# Fitting a two-helix face to a hemerythrin-like domain

A methionine lay at the heart of the modelled site, its flexible, nonpolar side chain touched by two binder helices at once. It belonged to the target, a hemerythrin-like domain-containing protein from a Gammaproteobacteria bacterium, and its partner was a 64-residue minibinder. All structures and outcomes described here were computed rather than measured.

Target sequence: MSDFFVVDPAQVPSIAVASMDATHHEEIEVVNEIGRLIKAGQAGKLDREALQAKLDEWIEHTRRHFAHENRLMEEANFAAYGVHSHEHTMVLARLELACKAWQTTGDLDALADYVLVHWPEWFRGHVASMDTMTALYLSRQGVE

Starting binder: QESYSREELRQLHRFFLDFVRDADPEEAEELKRAFLLFAGRYGDDDEAERFFRRFFDEFRDLFQ

Here is the predicted structure of the unmutated complex.
Amino acid sequence: MSDFFVVDPAQVPSIAVASMDATHHEEIEVVNEIGRLIKAGQAGKLDREALQAKLDEWIEHTRRHFAHENRLMEEANFAAYGVHSHEHTMVLARLELACKAWQTTGDLDALADYVLVHWPEWFRGHVASMDTMTALYLSRQGVE
Amino acid sequence: QESYSREELRQLHRFFLDFVRDADPEEAEELKRAFLLFAGRYGDDDEAERFFRRFFDEFRDLFQ
């Protein structure tokens, strides 16, 4: 049974910029695999090396994801760039702290709380709010 | 929970005013919905609540 989702890809709303949509779907593929590894670990079948490798991939993807969106906003002179980029900075710091705490303590339940509860709550809200507003502006500027 | 400066919220307001000026009805509704969702994500922190309360008071006509 491999149908567990942290974020169901069928329920991610499309936004007005296709490159942002594509990046979102790539990221949830990574996060959904992490969620499956965590669930297996909670059931006594922790693959620590696979989990660590996927967390590293997630951090790197998130850095690229936010840098791409920040660059699009800057190039288009998006008036709320500061608000959106500030949120990116805060979320990346939280992600990095959660992964560091896992590496230091091995506390799988704490990692699960972040990955299965807090991050997807943020992601769904962010896509439906800040990313939607940003994509409306960028699309008007011809960004794809 | 996110915390934003008054300058950051003014930036968001400027985007709203500039965008809504030329938006068709569908764009305007999508923007309003997305903004209300954004504001609602930060409503249970006392400092964030004060910022958003002042923001909505200043821009009440946009969100009626």

That methionine was Met133. Below, residues numbered above 64 belong to the target, and the rest to the binder unless stated otherwise. Each round began from the working design, the best found up to that point.

## The helical face and the N-terminal loop

Round 1 made the replacements Phe19→Met/Ala34→Thr. Phe19, in the first helix, had rested against Leu136, Tyr137 and Arg140, and Ala34, in the second, against Ser129 and Thr132. The predicted complex was less stable. Met19 kept the ring's partners, but Thr34 traded Thr132 for Met133, which lost contact with Leu31 and Phe35. Crowding by the branched threonine was one possible cause.

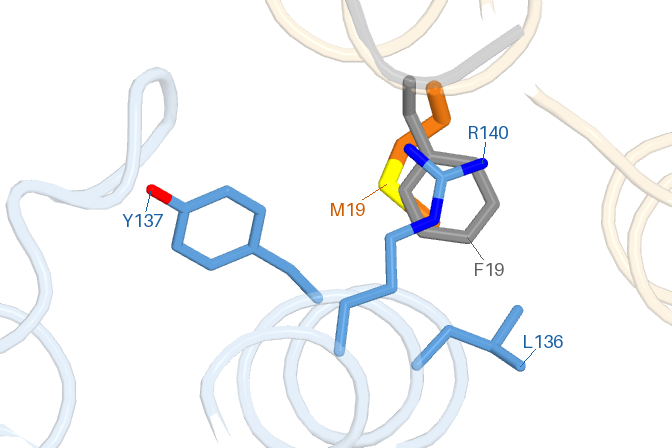
Phe19→Met beside target Leu136, Tyr137 and Arg140, with the old side chain gray, the new one orange and target residues blue. Dashes in these pictures mark polar contacts in a single prediction; only those that persist from model to model count as bonds in the text.

Round 2 tried Glu2→Lys/Gln11→Glu. Glu2, in the loop, had touched Met90 and formed a salt bridge with Arg94, while Gln11 hydrogen-bonded to the Gly82 backbone. For predicted binding, the pair was inconsequential. Lys2 gave up the bridge, whereas Glu11 reached Ala80 and bonded to the backbones of both Gly82 and Val83. A loss and a gain may have cancelled.

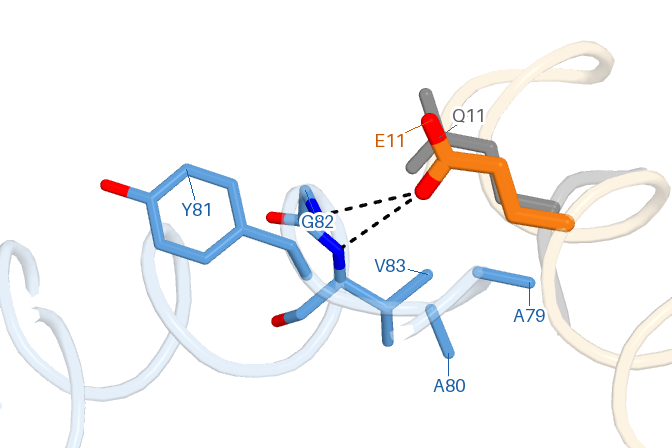
Gln11→Glu beside the target stretch from Ala79 to Val83.

Round 3 combined Glu2→Lys/Asp22→Gly, again removing the partner of Arg94, along with an aspartate that only grazed Arg140. Modelled binding was on par with the working design. Lys2 found no lasting contact and Gly22 remained marginal, suggesting that the Arg94 bridge was dispensable.

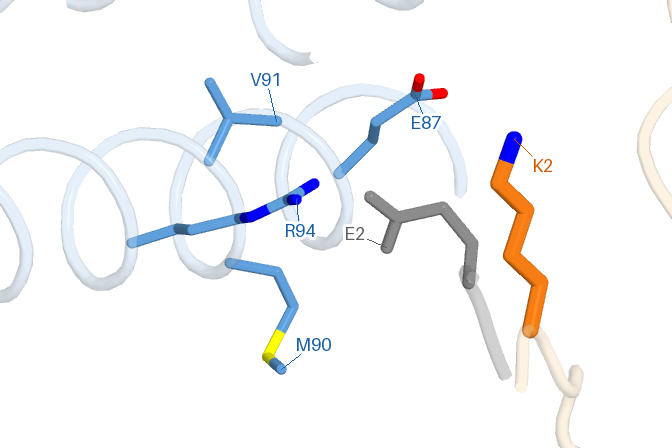
Glu2→Lys with target Glu87, Met90, Val91 and Arg94.

In round 4, Tyr4→Thr removed a loop ring that lay against Val83 and His86. Predicted binding was weakened. Thr4 had no stable hold on the target, Glu2 lost its salt bridge, and Glu8 no longer packed against His86. The short, polar side chain may have supported the loop poorly.

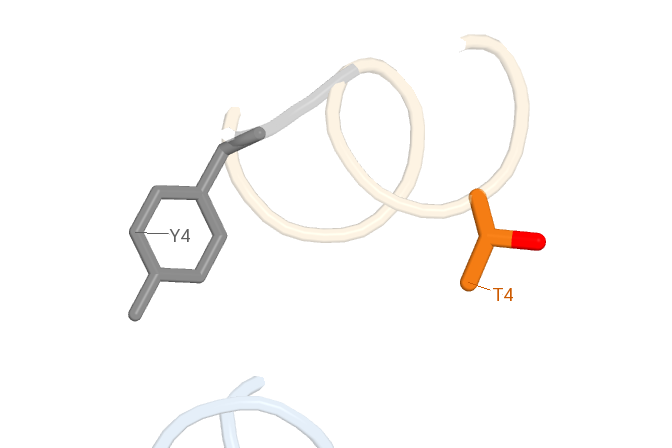
Tyr4→Thr, with the old binder laid onto the new pose and no target residue near enough to draw.

## Around Met133

Round 5 introduced Phe16→Asp/Phe35→Leu. Phe16 had no consistent target contact, and Phe35 leaned on Met133. Binding was expected to decrease sharply. No reliable bound arrangement emerged, so new contacts could not be read. Phe16 may have helped hold the binder's helices together, a job ill suited to a charge.

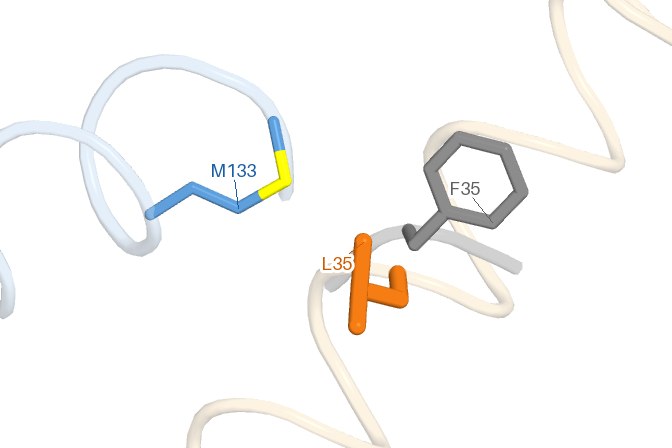
Phe35→Leu beside target Met133.

Round 6 changed the same phenylalanine and another neighbour of Met133, through Phe16→Lys/Leu31→Asn. This was a large downgrade to predicted binding. The binder again could not be placed with confidence. Either charge at position 16 had now accompanied a steep loss, consistent with a structural role, although a polar asparagine beside Met133 could also have contributed.

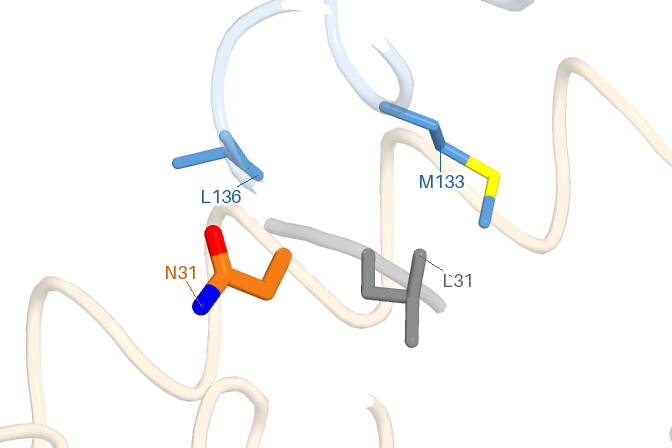
Leu31→Asn near target Met133 and Leu136.

## Along the second helix

Round 7 tested Arg41→Asn. The arginine had formed a salt bridge with Glu87, hydrogen-bonded to Ser129 and touched Gly125 and His126. The predicted complex was about equally stable, although Asn41 kept none of these contacts. Exposed polar interactions compete with water, which may explain their small net worth. Arg41 stayed.

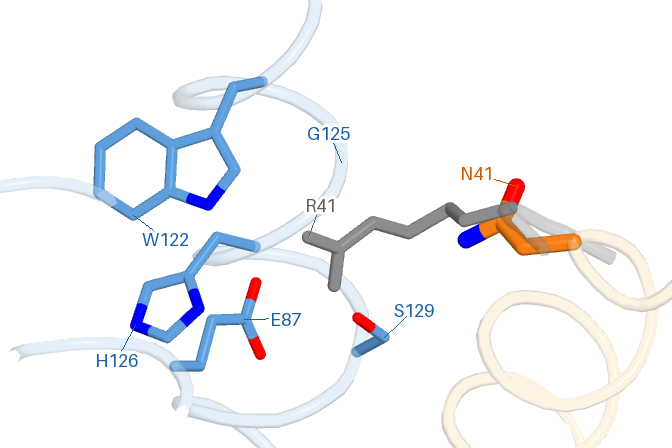
Arg41→Asn with target Glu87, Trp122, Gly125, His126 and Ser129.

Round 8 shortened a side chain resting on Ala128, with Leu37→Val. For modelled binding, this was beneficial. Val37 touched both Ala128 and Ser129, its compact shape perhaps suiting a stretch of small target side chains. It entered the working design.

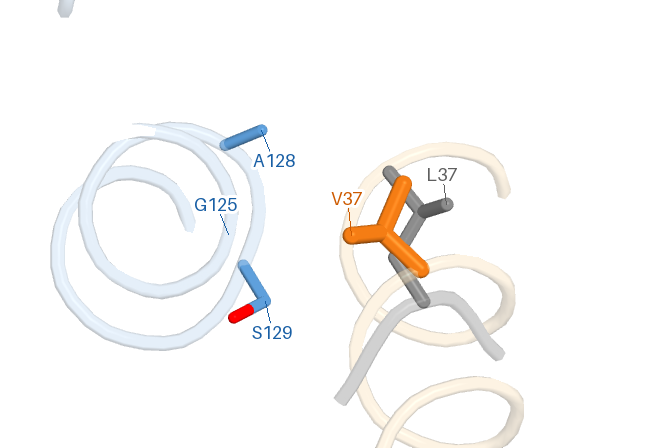
Leu37→Val beside target Gly125, Ala128 and Ser129.

Round 9 applied Ala34→Ile/Val37→Ala to the residues facing Ser129 and Thr132, and Ala128 and Ser129, respectively. Predicted binding was weaker than that of the working design. Ala37 kept both partners, while Ile34 spread across Thr132, Met133 and Leu136. As with Thr34, Leu31 and Phe35 lost Met133, hinting that bulk here propped the surfaces apart.

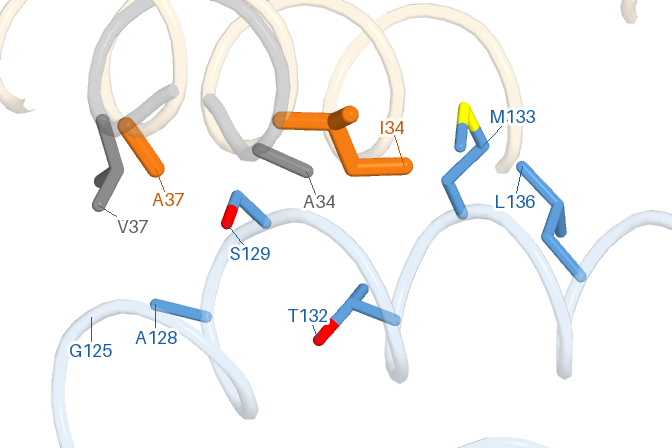
Ala34→Ile/Val37→Ala along the target helix from Gly125 to Leu136.

Round 10 paired Tyr4→Val/Phe38→Gln. Tyr4 by then touched Val83 and hydrogen-bonded to Glu87, and Phe38 covered Met130 and Met133. Predicted binding was greatly weakened, and no dependable pose was found. A polar amide would suit two methionines poorly, but the shortened loop residue might have shared the blame.

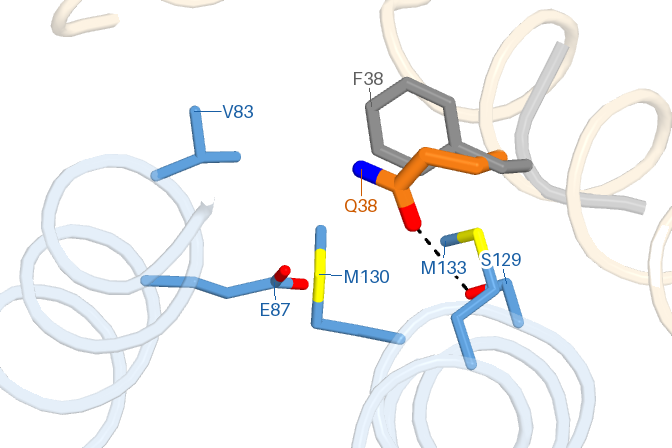
Phe38→Gln among target Val83, Glu87, Ser129, Met130 and Met133.

## The Leu136 and Tyr137 patch

Round 11 brought Phe19→Leu/Glu30→Gln. Phe19 had spanned Leu136, Tyr137 and Arg140, and Glu30 had lain on Thr132 and Leu136. Binding was expected to decrease. Leu19 gained Met133 and kept its backbone hydrogen bond to Arg140, but stopped packing against that arginine; Gln30 retained only Thr132. Both nonaromatic residues tried at 19 had fared worse, suggesting a preference for the ring, though neither was tested alone.

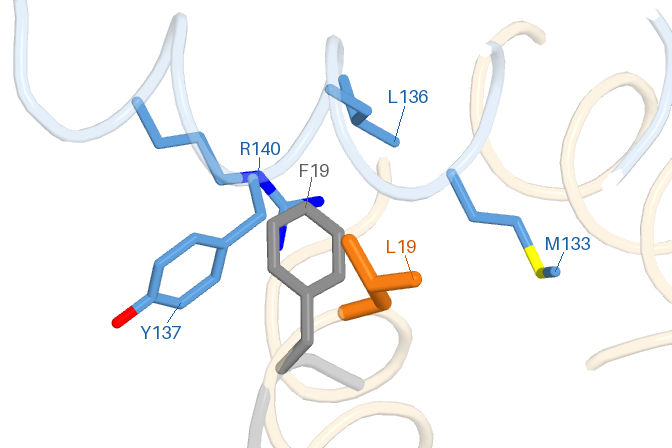
Phe19→Leu with target Met133, Leu136, Tyr137 and Arg140.

Round 12 used Glu30→Met/Phe35→Leu, altering contacts with Thr132 and Leu136, and with Met133, respectively. The pair was neutral for predicted binding and was not kept. Met30 held only Leu136, and Leu35 scarcely reached Met133. This tolerance of Leu35 pointed to Asp16 as the likelier problem in round 5.

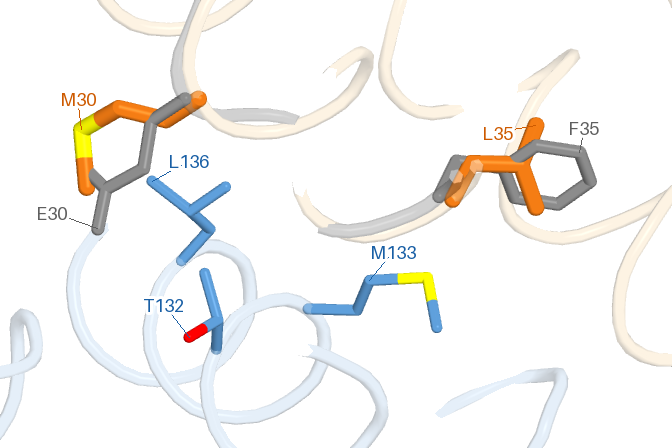
Glu30→Met/Phe35→Leu beside target Thr132, Met133 and Leu136.

Round 13 installed Phe15→Tyr/Glu30→Tyr. Phe15 had nestled among Phe78, Met133 and Tyr137, with Glu30 still on Thr132 and Leu136. The modelled complex was far less stable. Tyr15 kept its neighbours and added a hydrogen bond to the Met133 backbone, while Tyr30 touched only Leu136. These contacts did not explain the loss; burying a hydroxyl may have been costly, or Tyr30 too bulky.

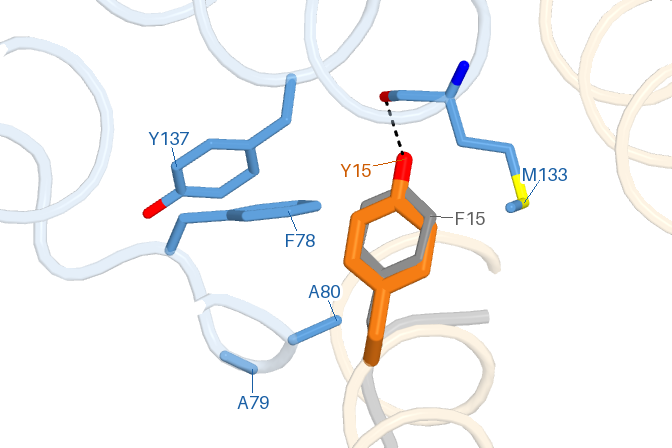
Phe15→Tyr among target Phe78, Ala79, Ala80, Met133 and Tyr137.

## The Val83 edge and the central face

Round 14 joined Tyr4→Leu/Gln11→Glu. Tyr4 had contacted Val83 and Glu87, and Gln11 now bonded to the Val83 backbone. The pair was beneficial to predicted binding, and both were carried forward. Leu4 only brushed Val83, while Glu11 lay against Ala80 and Gly82 and bonded to the backbones of Gly82 and Val83. A carboxylate suits backbone NH groups at the start of a helix, but Glu11 had brought no net gain in round 2, so the credit could not be assigned.

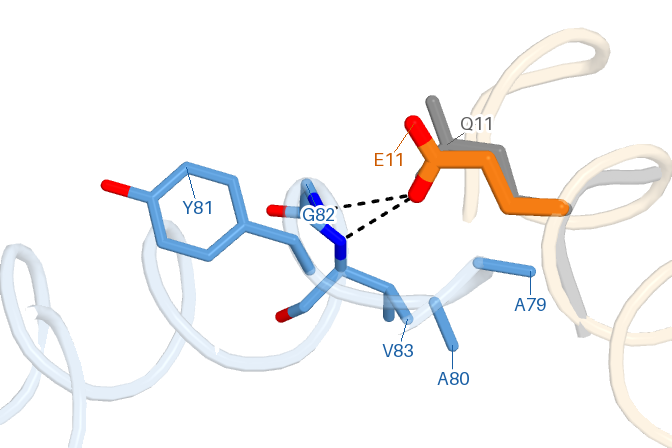
Gln11→Glu with target Ala79, Ala80, Tyr81, Gly82 and Val83.

Round 15 made Leu12→Ala/Ala34→Val, where Leu12 had touched Val83 and Ala34 had faced Ser129 and Thr132. Predicted binding was much weaker, with no trustworthy pose. Every branched residue tried at 34 had accompanied a loss, consistent with a tight space, although trimming Leu12 might also have left a cavity.

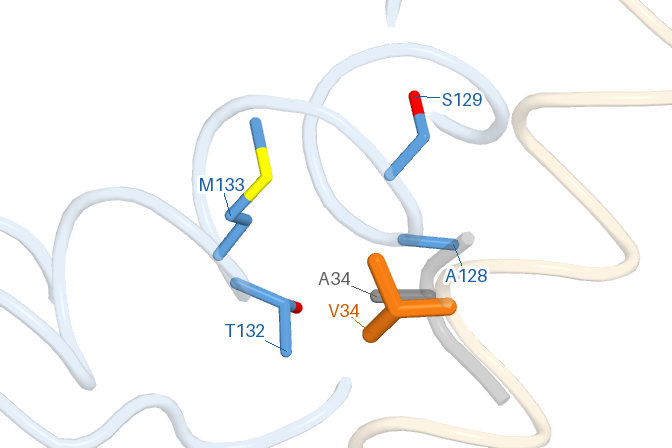
Ala34→Val beside target Ala128, Ser129, Thr132 and Met133.

Round 16 tried Ser3→Tyr/Glu30→Arg. Ser3 had no persistent target contact, and Glu30 touched Thr132 and Leu136. Modelled binding was essentially unchanged, and neither was retained. Tyr3 stayed clear of the target and Arg30 touched only Leu136, suggesting that charge mattered little at 30.

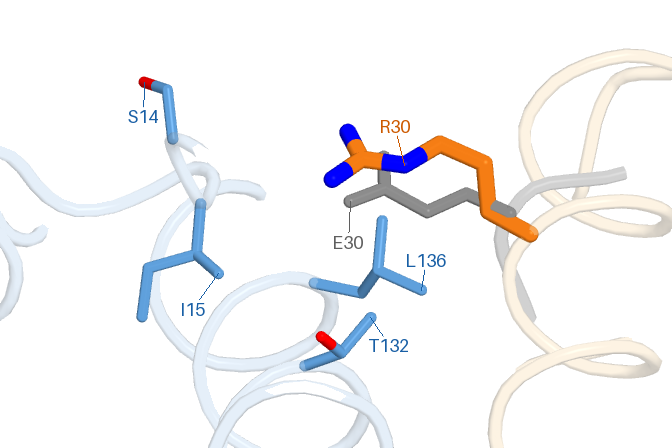
Glu30→Arg with target Ser14, Ile15, Thr132 and Leu136.

Round 17 combined Glu30→Arg/Phe38→Leu, changing the same neighbour of Thr132 and Leu136 and the ring that now covered Ser129, Met130 and Met133. Binding was expected to increase, and both were adopted. Arg30 again touched only Leu136, and Leu38 kept all three partners. Leu12 reached Met133 as Leu31 left it, Val37 reached Gly125, and Tyr42 hydrogen-bonded to Glu87. Given round 16, the smaller Leu38 was the likelier contributor, perhaps letting the helix settle closer, though it was never tested alone.

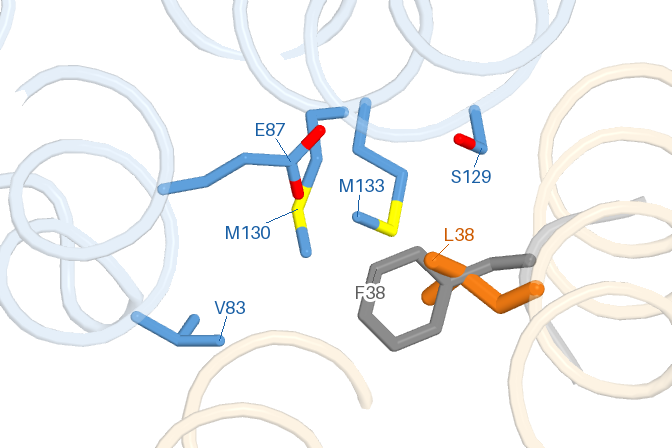
Phe38→Leu among target Val83, Glu87, Ser129, Met130 and Met133.

## What the site asks of a binder

The best design carried Tyr4→Leu/Gln11→Glu/Glu30→Arg/Leu37→Val/Phe38→Leu. Its interface was confidently modelled, and its predicted binding was far better than at the start.

Final binder: QESLSREELRELHRFFLDFVRDADPEEAERLKRAFLVLAGRYGDDDEAERFFRRFFDEFRDLFQ

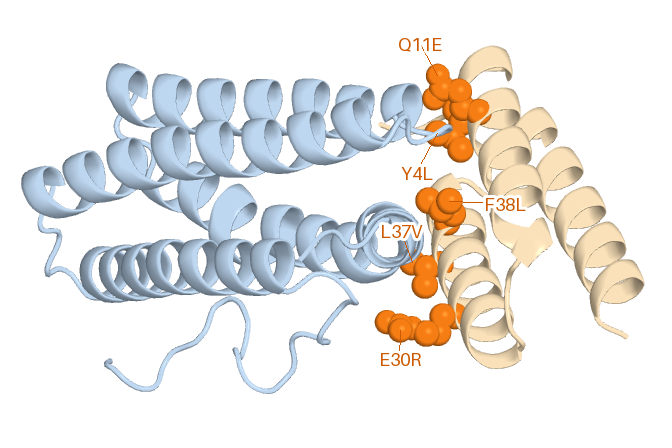
The final complex, with the target pale blue, the binder pale orange and side chains that differ from the start as orange spheres.

The predictions favored a nonpolar cluster around target Met133, supplied by Leu12, Phe15, Phe35 and Leu38, with Phe19 extending it over Leu136 and Tyr137. Phenylalanine looked safest at 15 and 19, while leucine was tolerated at 35. Facing the target helix from Gly125 to Thr132, they favored compact side chains: alanine at 34 and valine at 37, the only gain traced to a single replacement.

At the rim, the favored design paired Leu4 with a Glu11 that bonded to the Gly82 and Val83 backbone. Position 30 accepted glutamate, methionine or arginine, and the salt bridges from positions 2 and 41 appeared optional. The models argued against threonine at 4 and, less directly because these came in pairs, against branched residues at 34, charge at 16, tyrosine at 15, alanine at 12, and polar amides at 31 or 38.